Side-chain swaps in an antibody Fv modelled against a DUF5519 family protein

The surface covered by the binder lay on a DUF5519 family protein from Xanthomonadales. It combined strands bearing histidines and charged side chains with flanking loops that offered aromatic rings, prolines and further charges. The binder was an antibody Fv, made of heavy and light variable domains.

Target sequence, possibly a single domain of the protein: MHALRDTLSRRLRELGVEERAWPGRDDGFASLHFRGKEFAHFHHWSEIDIRLGKDVIKRERLVRAAPSKVHPDRASGSPWFEIALNSTADVDEALRLVKLVVASMERKA

Starting Fv: VH: EVQLVESGGGLVQPGGSLRLSCAASGFTFSSYVMSWVRQAPGKGPEWVANINKDGSTTHYVDSVKGRFTISRDNAKNSLYLQMNSLRAEDTAVYYCARLAPDYYPPAYWGQGTLVTVSS VL: DIQMTQSPSSLSASVGDRVTVTCRASEFKGIMVNWYQQKPGKAPKVLIYATDFEESGVPSRFSGSGSGTDFTLTISSLQPEDFATYYCQQAIKYPHTFGQGTKLEIK

Backbone model:
Amino acid sequence: MHALRDTLSRRLRELGVEERAWPGRDDGFASLHFRGKEFAHFHHWSEIDIRLGKDVIKRERLVRAAPSKVHPDRASGSPWFEIALNSTADVDEALRLVKLVVASMERKA
Amino acid sequence: EVQLVESGGGLVQPGGSLRLSCAASGFTFSSYVMSWVRQAPGKGPEWVANINKDGSTTHYVDSVKGRFTISRDNAKNSLYLQMNSLRAEDTAVYYCARLAPDYYPPAYWGQGTLVTVSS
Amino acid sequence: DIQMTQSPSSLSASVGDRVTVTCRASEFKGIMVNWYQQKPGKAPKVLIYATDFEESGVPSRFSGSGSGTDFTLTISSLQPEDFATYYCQQAIKYPHTFGQGTKLEIK
């Protein structure tokens, strides 16, 4: 049972985000697509990784709480930003950031 | 620097056994799903087996099920492939590979060890 | 099993050319494709994963695209070091499967 994950997945679908499960994974990994293009994925049941871009990470003043456990080799200037889903506030923040990416993808027609 | 070094290949008769080893360094071994991929001479790669981070879950290509066993020793940073009941069609270079966490591509490959199964 | 069919099996091109290699999956169900470069005597090297994500350190002239069952690897301006064999691969479903390869040769 993964209530925060299920809530986020539902709200993402309302934005037109397609979630694709991976049958060979049992850890909750799923890719997230908008108009056929992957822009994020769930690392597992309690974490989303979003390709925000360096400029968005800087502009939004996002701070990484800890080094990535999933990507221990990830560079400090990476365009990817991880959010652990521990509360409804985390779900709201993930959704806010996804909306920024989706809006950017729409402008790039 | 990520390094994967395979060993244990050689010439063996059909029905024989070999144990391949892969020594890993330059990364936290226990944090990665690992794989064996083989490539027969003149052919493309063929996935053989995967093992998850703690060794509790394995997957095999059908042609090796019941004959090959993938295992890992996280304390020794080592991956293994026990190959029993070898057949001529198992002749290949065997690569140890570290899978990227997303989508499980074999992102880092060793240089391989040759297994030749011949009378 | 998902079979991956590459075309062409070989291709001759000159430095500076734009080159396209294709890969077709035998099934449609959200397939995404990884691309590898292999030079003689060397292990394959990942170039592109998840259809269009470049691996770190891969030159920007390499790009991937595709959807449904049809996928492409494009080299926008061929360099001397790009002559190699290219493989596509899916890791969505077990067994993970590779294409048979496309050999890119100097003209």
């Amino acid at each position: 049972m993964h209530a925060l994950r299920d809530t986020l997945s539902r709200r993402l679908r309302e934005l037109g985000v397609e979630e694709r499960a991976w049958p060979g994974r049992d850890d909750g990994f799923a890719s997230l697509h908008f108009r056929g293009k992957e822009f994020a994925h769930f690392h597992h049941w309690s974490e989303i990784d979003i390709r925000l871009g360096k400029d968005v990470i800087k502009r939004e003043r996002l701070v990484r709480a800890a080094p990535s456990k999933v990507h221990p080799d990830r560079a400090s200037g990476s365009p990817w930003f991880e959010i652990a889903l521990n509360s409804t506030a985390d779900v709201d923040e993930a959704l806010r950031l996804v909306k920024l990416v989706v809006a950017s993808m729409e402008r790039k027609a | 620097e990520v390094q994967l070094v395979e060993s244990g290949g050689g010439l063996v008769q059909p029905g024989g056994s070999l144990r391949l080893s892969c020594a890993a360094s330059g990364f936290t071994f226990s944090s990665y799903v690992m794989s064996w991929v083989r490539q027969a001479p003149g052919k493309g790669p063929e996935w053989v087996a995967n093992i998850n981070k703690d060794g509790s879950t394995t997957h095999y290509v059908d042609s090796v099920k019941g004959r090959f066993t993938i295992s890992r020793d996280n304390a020794k940073n080592s991956l293994y492939l026990q190959m029993n009941s070898l057949r001529a069609e198992d002749t290949a270079v065997y690569y140890c590979a570290r899978l990227a966490p997303d989508y499980y591509p074999p992102a880092y490959w060793g240089q391989g060890t040759l297994v030749t199964v011949s009378s | 099993d998902i079979q991956m069919t590459q075309s062409p099996s070989s291709l001759s091109a000159s430095v500076g050319d734009r080159v396209t290699v294709t890969c077709r999956a035998s099934e449609f169900k959200g397939i995404m494709v990884n691309w590898y470069q292999q030079k003689p005597g060397k292990a394959p090297k990942v170039l592109i994963y998840a259809t269009d994500f470049e691996e770190s350190g891969v030159p920007s002239r390499f790009s991937g695209s595709g959807s449904g069952t049809d996928f492409t690897l494009t080299i926008s301006s061929l360099q001397p070091e790009d002559f190699a064999t290219y493989y596509c691969q899916q890791a969505i479903k077990y067994p993970h499967t590779f294409g048979q390869g496309t050999k890119l040769e100097i003209k």

Numbering runs sequentially along each chain rather than following an antibody scheme. Binder residues are marked heavy or light, and unmarked residues belong to the target. All structures and binding changes came from computational assessment of predicted interfaces, not from measurement.

At the outset, heavy CDR-H3 lay across F29, E38 and the histidines H41, H43 and H71. The light chain met the W22 loop on one side and K37, R51 and W80 on another. Each candidate was built from and compared with the best design so far, called the reference.

1. The first candidate was heavy Y32W + R98T. Heavy Y32, in CDR-H1, had rested on P72 and hydrogen-bonded to D73, while heavy R98, in CDR-H3, formed a salt bridge with D73. With these swaps, predicted binding went down sharply, and neither was kept. The model could not place the candidate reliably. Removing both partners of D73 together may have loosened this edge of the site.

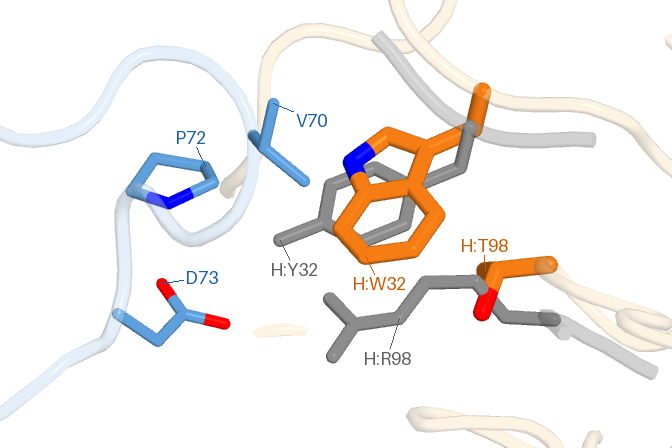
Heavy Y32W + R98T laid onto the earlier pose near target V70, P72 and D73, with old side chains gray, new ones orange and target residues blue. Only one of the repeated predictions is pictured each time, with dashes for its possible hydrogen bonds; a bond that most other predictions lack is treated as absent in the text.

2. Light A91V + I92Y altered CDR-L3, where light A91 had grazed W22 and light I92 lay against it. The predicted affinity came out ahead, and the candidate became the reference. Light V91 still only grazed W22, whereas light Y92 covered both W22 and P23. An aromatic ring suits a tryptophan and proline surface and probably helped, although the swaps were not separated.

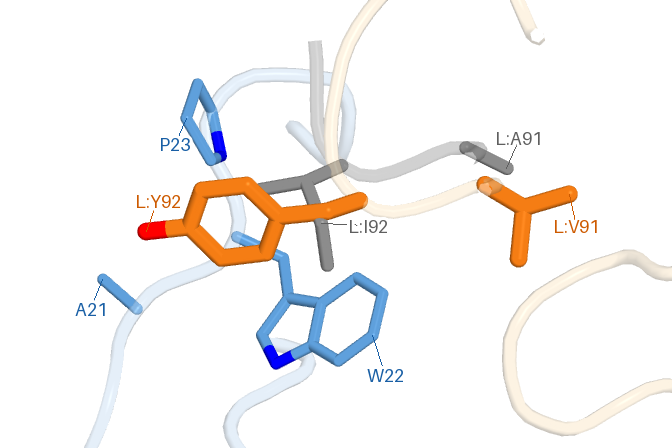
Light A91V + I92Y beside target A21, W22 and P23.

3. In CDR-L1, light G30D + M32R replaced a glycine whose backbone hydrogen-bonded to R20 and a methionine that leaned on W22. The candidate was predicted to grip the target more loosely than the reference, and was set aside. Light D30 scarcely reached R20. Light R32 stayed on W22 but brought its positive charge near R20, so repulsion and the lost hydrogen bond may both have contributed.

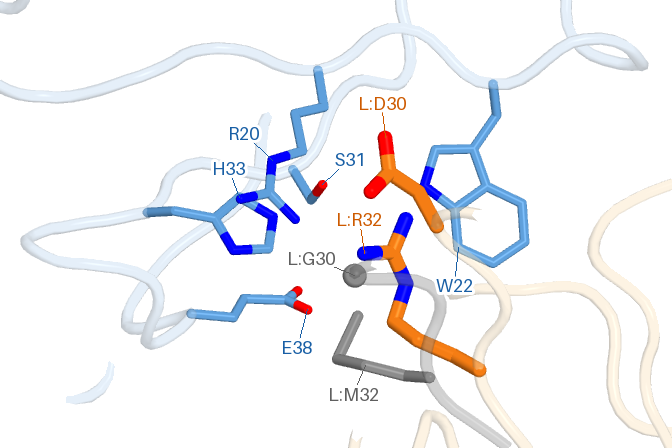
Light G30D + M32R with target R20, W22, S31, H33 and E38.

4. Light K29V changed a CDR-L1 residue that had no persistent contact with the target. Next to the reference, this variant was predicted to bind far worse, and the lysine stayed. No dependable pose emerged. Contacts did not explain the loss, though a β-branched valine might have altered the loop's shape.

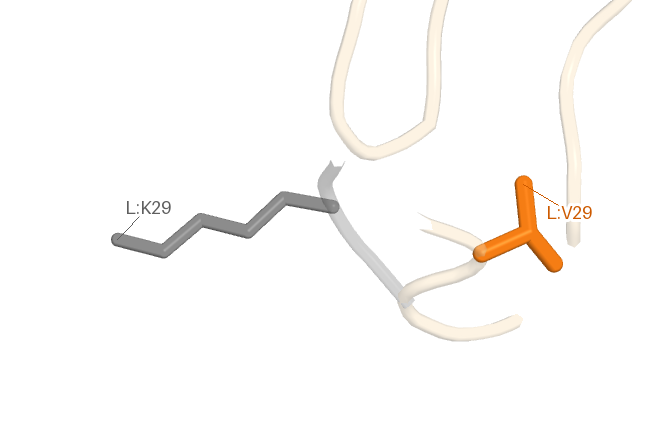
Light K29V laid onto the earlier pose, with no target residue close enough to draw.

5. Heavy S31Y + P101Y was combined with light M32G. Heavy S31 had brushed P72, heavy P101 sat against V70 and H71, and light M32 against W22. In the model, the combination strongly disfavored binding and was discarded. Its position on the target was uncertain. Trading a compact, rigid proline for tyrosine could have distorted CDR-H3, and glycine left no side chain to cover W22.

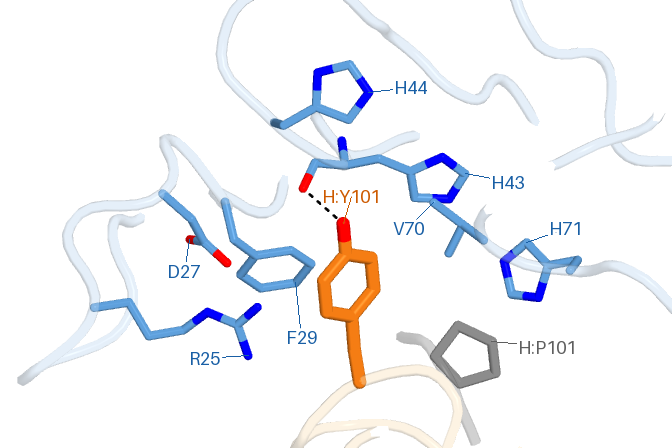
Heavy P101Y among target R25, F29, H43, V70 and H71.

6. Heavy P106A was joined by light M32R + E55D. Of the old residues, only light M32 had a steady contact, with W22. With these swaps in place, the binder was predicted to outperform the reference, and all three were carried forward. Light R32 remained on W22 and now formed a salt bridge with E38, while heavy A106 and light D55 stayed clear of the target. Heavy Y103 gained a hydrogen bond to H41, and light Y49 one to W80, although two hydrogen bonds elsewhere were lost. Arginine can pair nonpolar packing with charge complementarity, but its different showing in candidate 3 suggested that its value depended on the accompanying swaps.

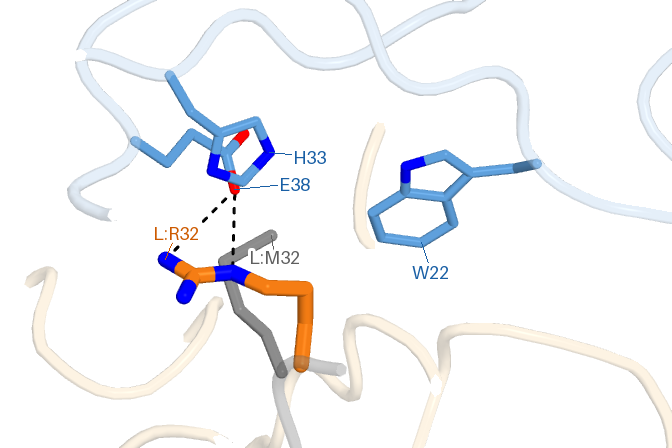
Light M32R beside target W22, H33 and E38.

7. Light I31T exchanged a CDR-L1 isoleucine that made no lasting target contact. Predicted binding went up, and the swap entered the reference. The threonine made no lasting contact either, so the gain had no direct explanation at the interface. A smaller, more polar residue may have settled the loop next to light R32.

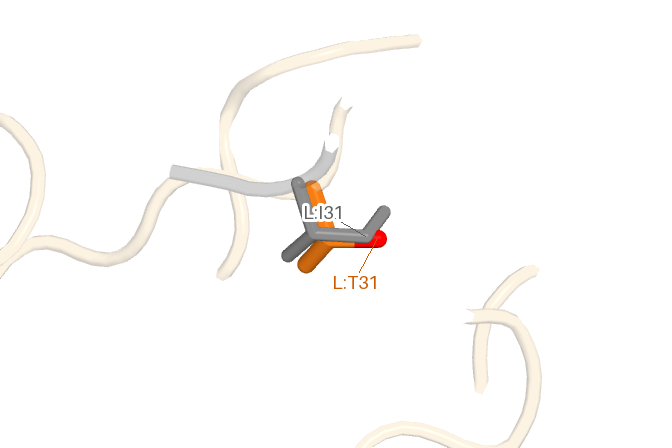
Light I31T, with no target residue near enough to be shown.

8. The next candidate carried heavy Y104F and light Y92V + Y94F. Heavy Y104 had packed against and hydrogen-bonded to R25. Light Y92 spanned R20, W22 and P23 and bonded to the A21 backbone, while light Y94 skimmed G24. Computed affinity came out far behind, leaving the reference unchanged. Heavy F104 hardly met R25, light V92 retained only W22 and P23, and light F94 lost contact. The heavy R98 bridge to D73 also disappeared. Lost hydroxyls and reduced coverage of this loop plausibly outweighed new hydrogen bonds to target S31 and R51.

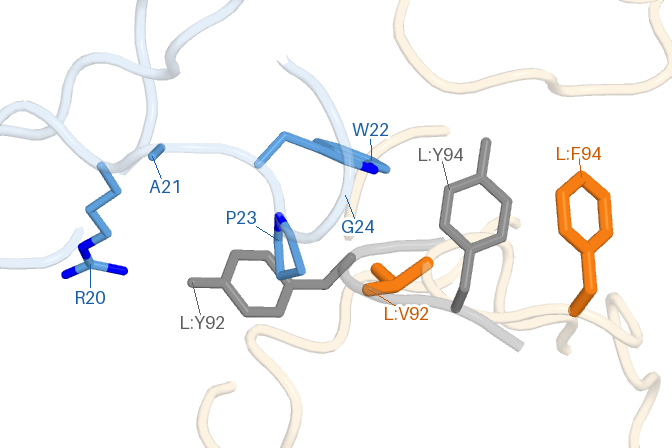
Light Y92V + Y94F along target R20, A21, W22, P23 and G24.

9. Heavy A100D + light K93S changed a CDR-H3 alanine with no regular contact and a CDR-L3 lysine that lay on P23. The binder was expected to grip more tightly, and it became the reference. Neither new residue touched the target steadily. Instead, CDR-H1 engaged further: the heavy T28 backbone bonded to D73, heavy S31 packed on P72, and heavy Y32 on D73. The gain therefore seemed indirect, and it came despite heavy R98 losing its bridge to D73 and heavy Y103 leaving W22.

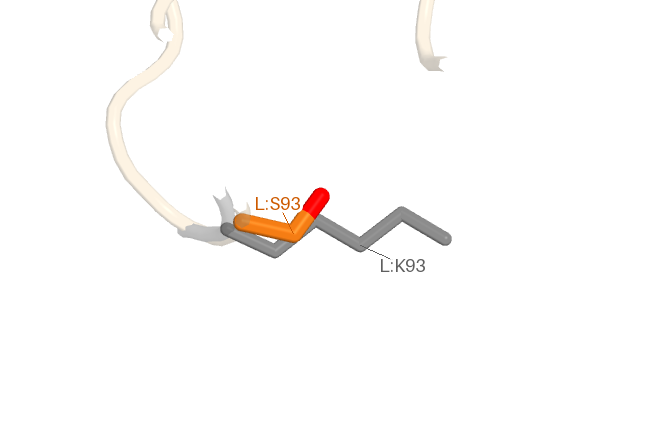
Light K93S, with the old binder laid onto the new pose and no target residue within drawing range.

10. Heavy P101G + light Y92G removed the proline on V70 and H71 and the tyrosine that covered W22 and P23, whose backbone also bonded to W22. Beside the reference, this candidate bound far worse in the model and was dropped. No trustworthy complex was obtained. The glycines probably cost both packing surface and loop rigidity.

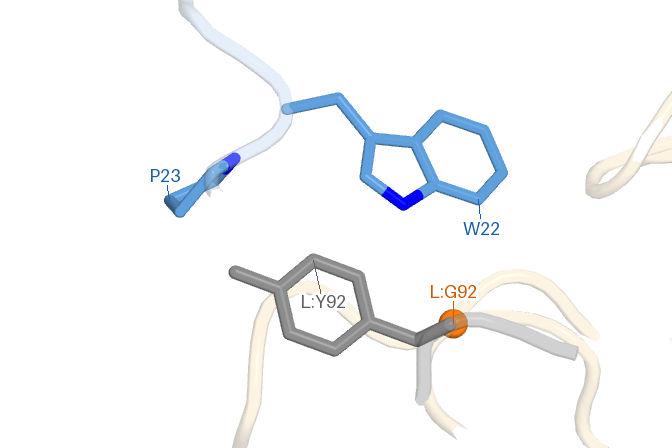
Light Y92G laid onto the earlier pose beside target W22 and P23.

11. Heavy P105N accompanied light G30D + D52S. Heavy P105 and light G30 had no stable contacts in this reference, whereas light D52, in CDR-L2, formed a salt bridge with K37. The set was predicted to be roughly binding-neutral and was not adopted. Light D30 now paired with R20, light S52 let go of K37, and heavy N105 made no steady contact. One salt bridge may have offset the other, though several neighboring contacts also changed.

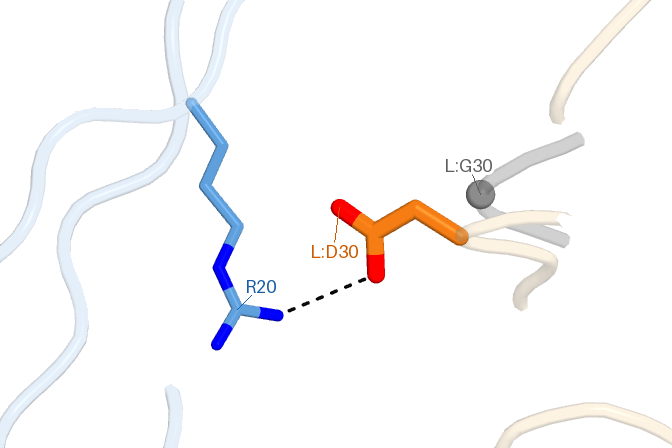
Light G30D next to target R20.

12. Heavy Y32T was tested with light R32N + Y49K. Heavy Y32 had held P72 and D73, light R32 engaged W22, target S31 and E38, and the framework residue light Y49 hydrogen-bonded to R51 and W80. In the prediction, the candidate underperformed the reference by a wide margin and was rejected. The pose shifted, heavy T32 and light K49 made no steady contacts, and light N32 offered only a hydrogen bond to E38. Weakening three separate patches at once was the likely cause.

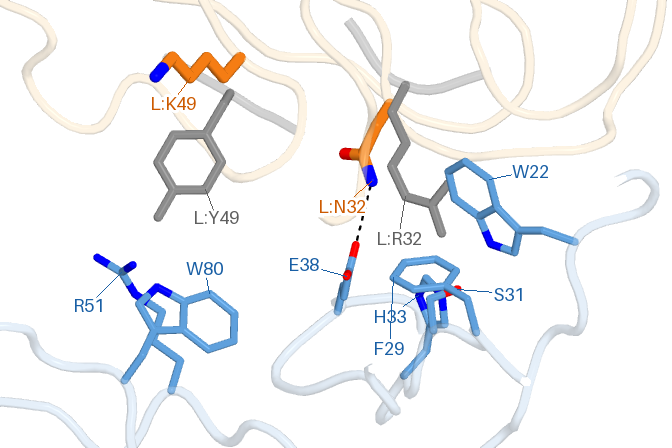
Light R32N + Y49K with target W22, S31, E38, R51 and W80.

13. Heavy Y103S was paired with light R32I + Y92W. Heavy Y103 had packed among F29, E38, H41 and W80, hydrogen-bonding to E38 and H41. Light R32 bridged to E38, and both it and light Y92 lay on W22. Modelled binding went down, so the reference stood. Heavy S103 and light I32 touched only W22, while light W92 covered R20, W22 and P23. The larger ring and a restored heavy R98 bridge to D73 apparently could not make up for leaving E38 without these two partners and losing CDR-H1 contacts.

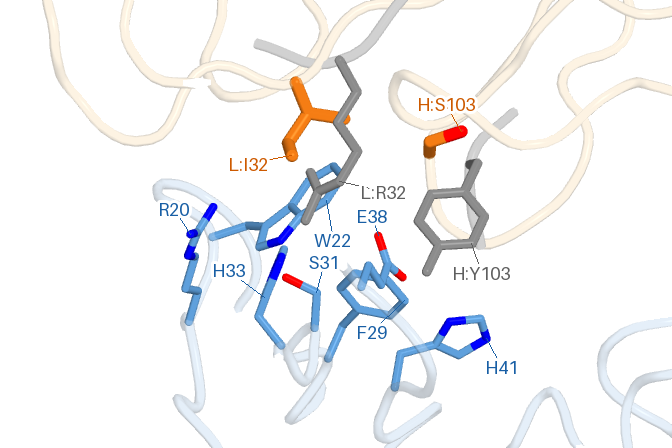
Heavy Y103S and light R32I + Y92W around target W22, F29, E38 and H41.

14. Heavy D102E + light D52S changed two acids. Heavy D102 had hydrogen-bonded to H41, H43 and H71 while lying near the like-charged D49, and light D52 paired with K37. Predicted affinity came out behind, and neither swap was retained. Heavy E102 preserved the histidine bonds, but light S52 lost K37 and heavy Y104 came off R25. Unlike candidate 11, this one gained no replacement salt bridge, which may explain the decline, although strain from the longer glutamate was also possible.

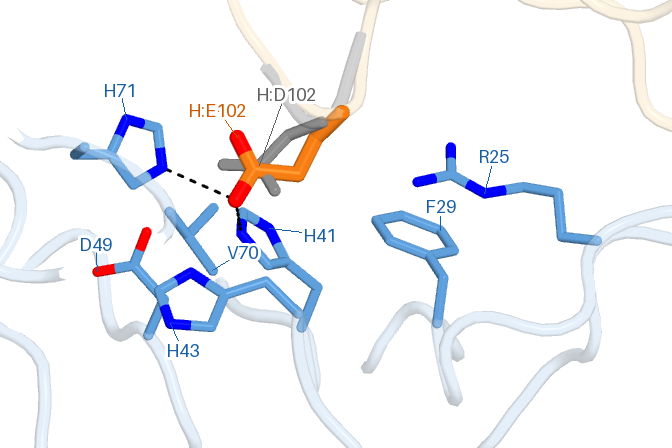
Heavy D102E among target F29, H41, H43, D49 and H71.

15. Heavy Y104K + light F53L replaced the ring resting on R25 and the CDR-L2 ring lying against E38, R51 and W80. The candidate was predicted to hold the target far more loosely and was abandoned. Heavy K104 put a positive charge beside R25, light L53 lost E38, and heavy D102 and Y103 each shed contacts. Repulsion probably unsettled CDR-H3, with the smaller leucine perhaps adding to the cost.

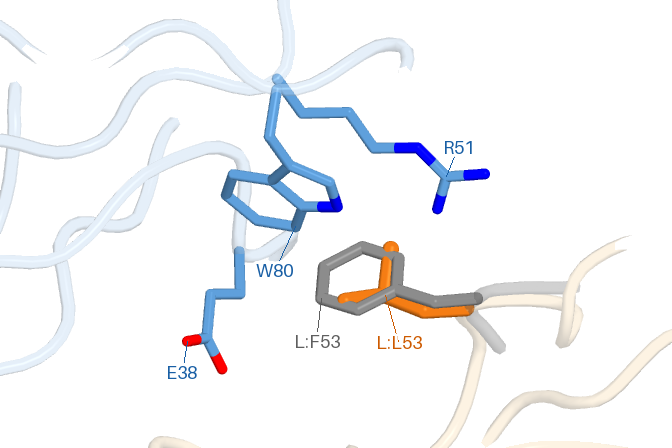
Light F53L against target E38, R51 and W80.

16. Heavy Y32M was combined with light F53L + E54D. Heavy Y32 had engaged P72 and D73, light F53 touched E38, R51 and W80, and light E54 just reached R51. Compared with the reference, predicted binding was far worse, and the swaps were not kept. Heavy M32 merely grazed V70, and light L53 held only W80. Light D54 formed a salt bridge with R51, but light Y49 lost its bond there. The new ion pair seemed a poor exchange for two aromatic rings.

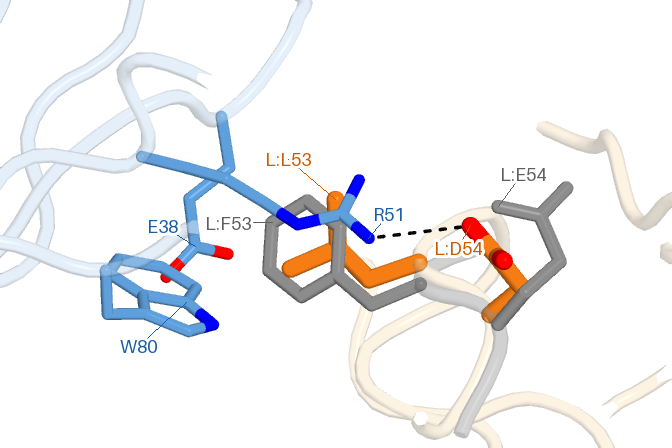
Light F53L + E54D with target E38, R51 and W80.

17. Heavy P101V + D102F + Y104Q altered the CDR-H3 residues that contacted V70 and H71, the histidine cluster, and R25, respectively. The swaps were computed to disfavor binding heavily and were discarded. The model settled on no credible pose. Phenylalanine cannot reproduce a carboxylate's hydrogen bonds to the histidines, but the neighboring swaps may have mattered as much.

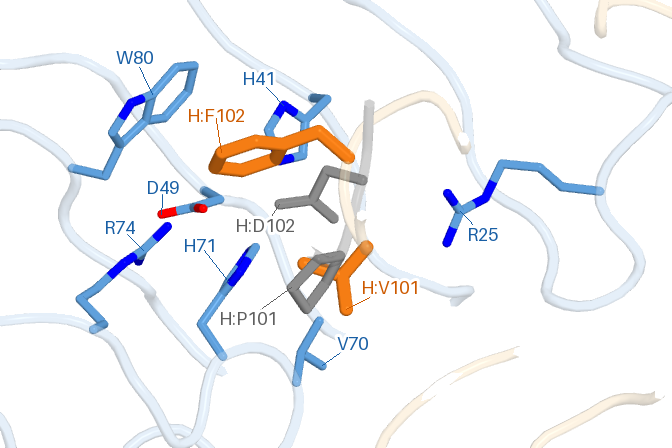
Heavy P101V + D102F near target R25, H41, D49, V70 and H71.

The best design overall was candidate 9, which carried heavy A100D + P106A and light I31T + M32R + E55D + A91V + I92Y + K93S. It was predicted to bind far better than the starting Fv, with a confidently modelled interface.

Final Fv: VH: EVQLVESGGGLVQPGGSLRLSCAASGFTFSSYVMSWVRQAPGKGPEWVANINKDGSTTHYVDSVKGRFTISRDNAKNSLYLQMNSLRAEDTAVYYCARLDPDYYPAAYWGQGTLVTVSS VL: DIQMTQSPSSLSASVGDRVTVTCRASEFKGTRVNWYQQKPGKAPKVLIYATDFEDSGVPSRFSGSGSGTDFTLTISSLQPEDFATYYCQQVYSYPHTFGQGTKLEIK

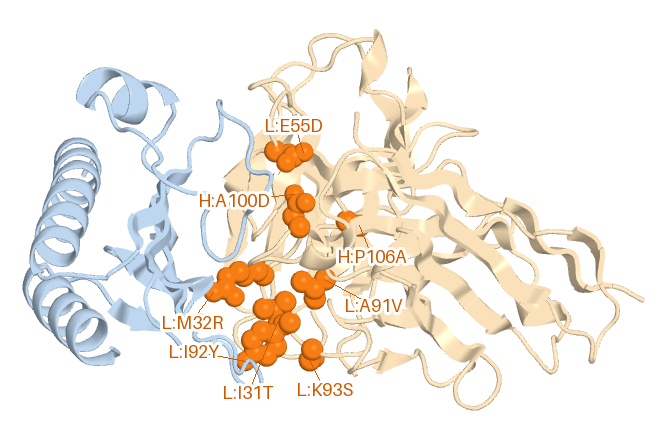
The whole final complex, with the target pale blue, the binder pale orange and side chains that differ from the start as orange spheres.

For this target, the predictions favored a CDR-H3 with proline at heavy 101 against V70 and H71, an acid at heavy 102 among the histidines, and tyrosines at heavy 103 and 104 facing E38 and H41, and R25, respectively. Around that core, they favored tyrosine at heavy 32 on P72 and D73, an aromatic ring at light 92 over W22 and P23, and arginine at light 32 where it could reach E38. Light Y49 and F53 supplied rings near R51 and W80, and light D52 an acid for K37. Most of these preferences were inferred from combined swaps and remained tentative individually.

The predictions argued against shrinking the contacting rings, replacing heavy P101, or placing positive charge beside R20 or R25. An added salt bridge did not guarantee a predicted gain. Residues without target contacts also deserved care: in the two single swaps, both in CDR-L1, threonine at light 31 raised predicted binding, whereas valine at light 29 lowered it greatly.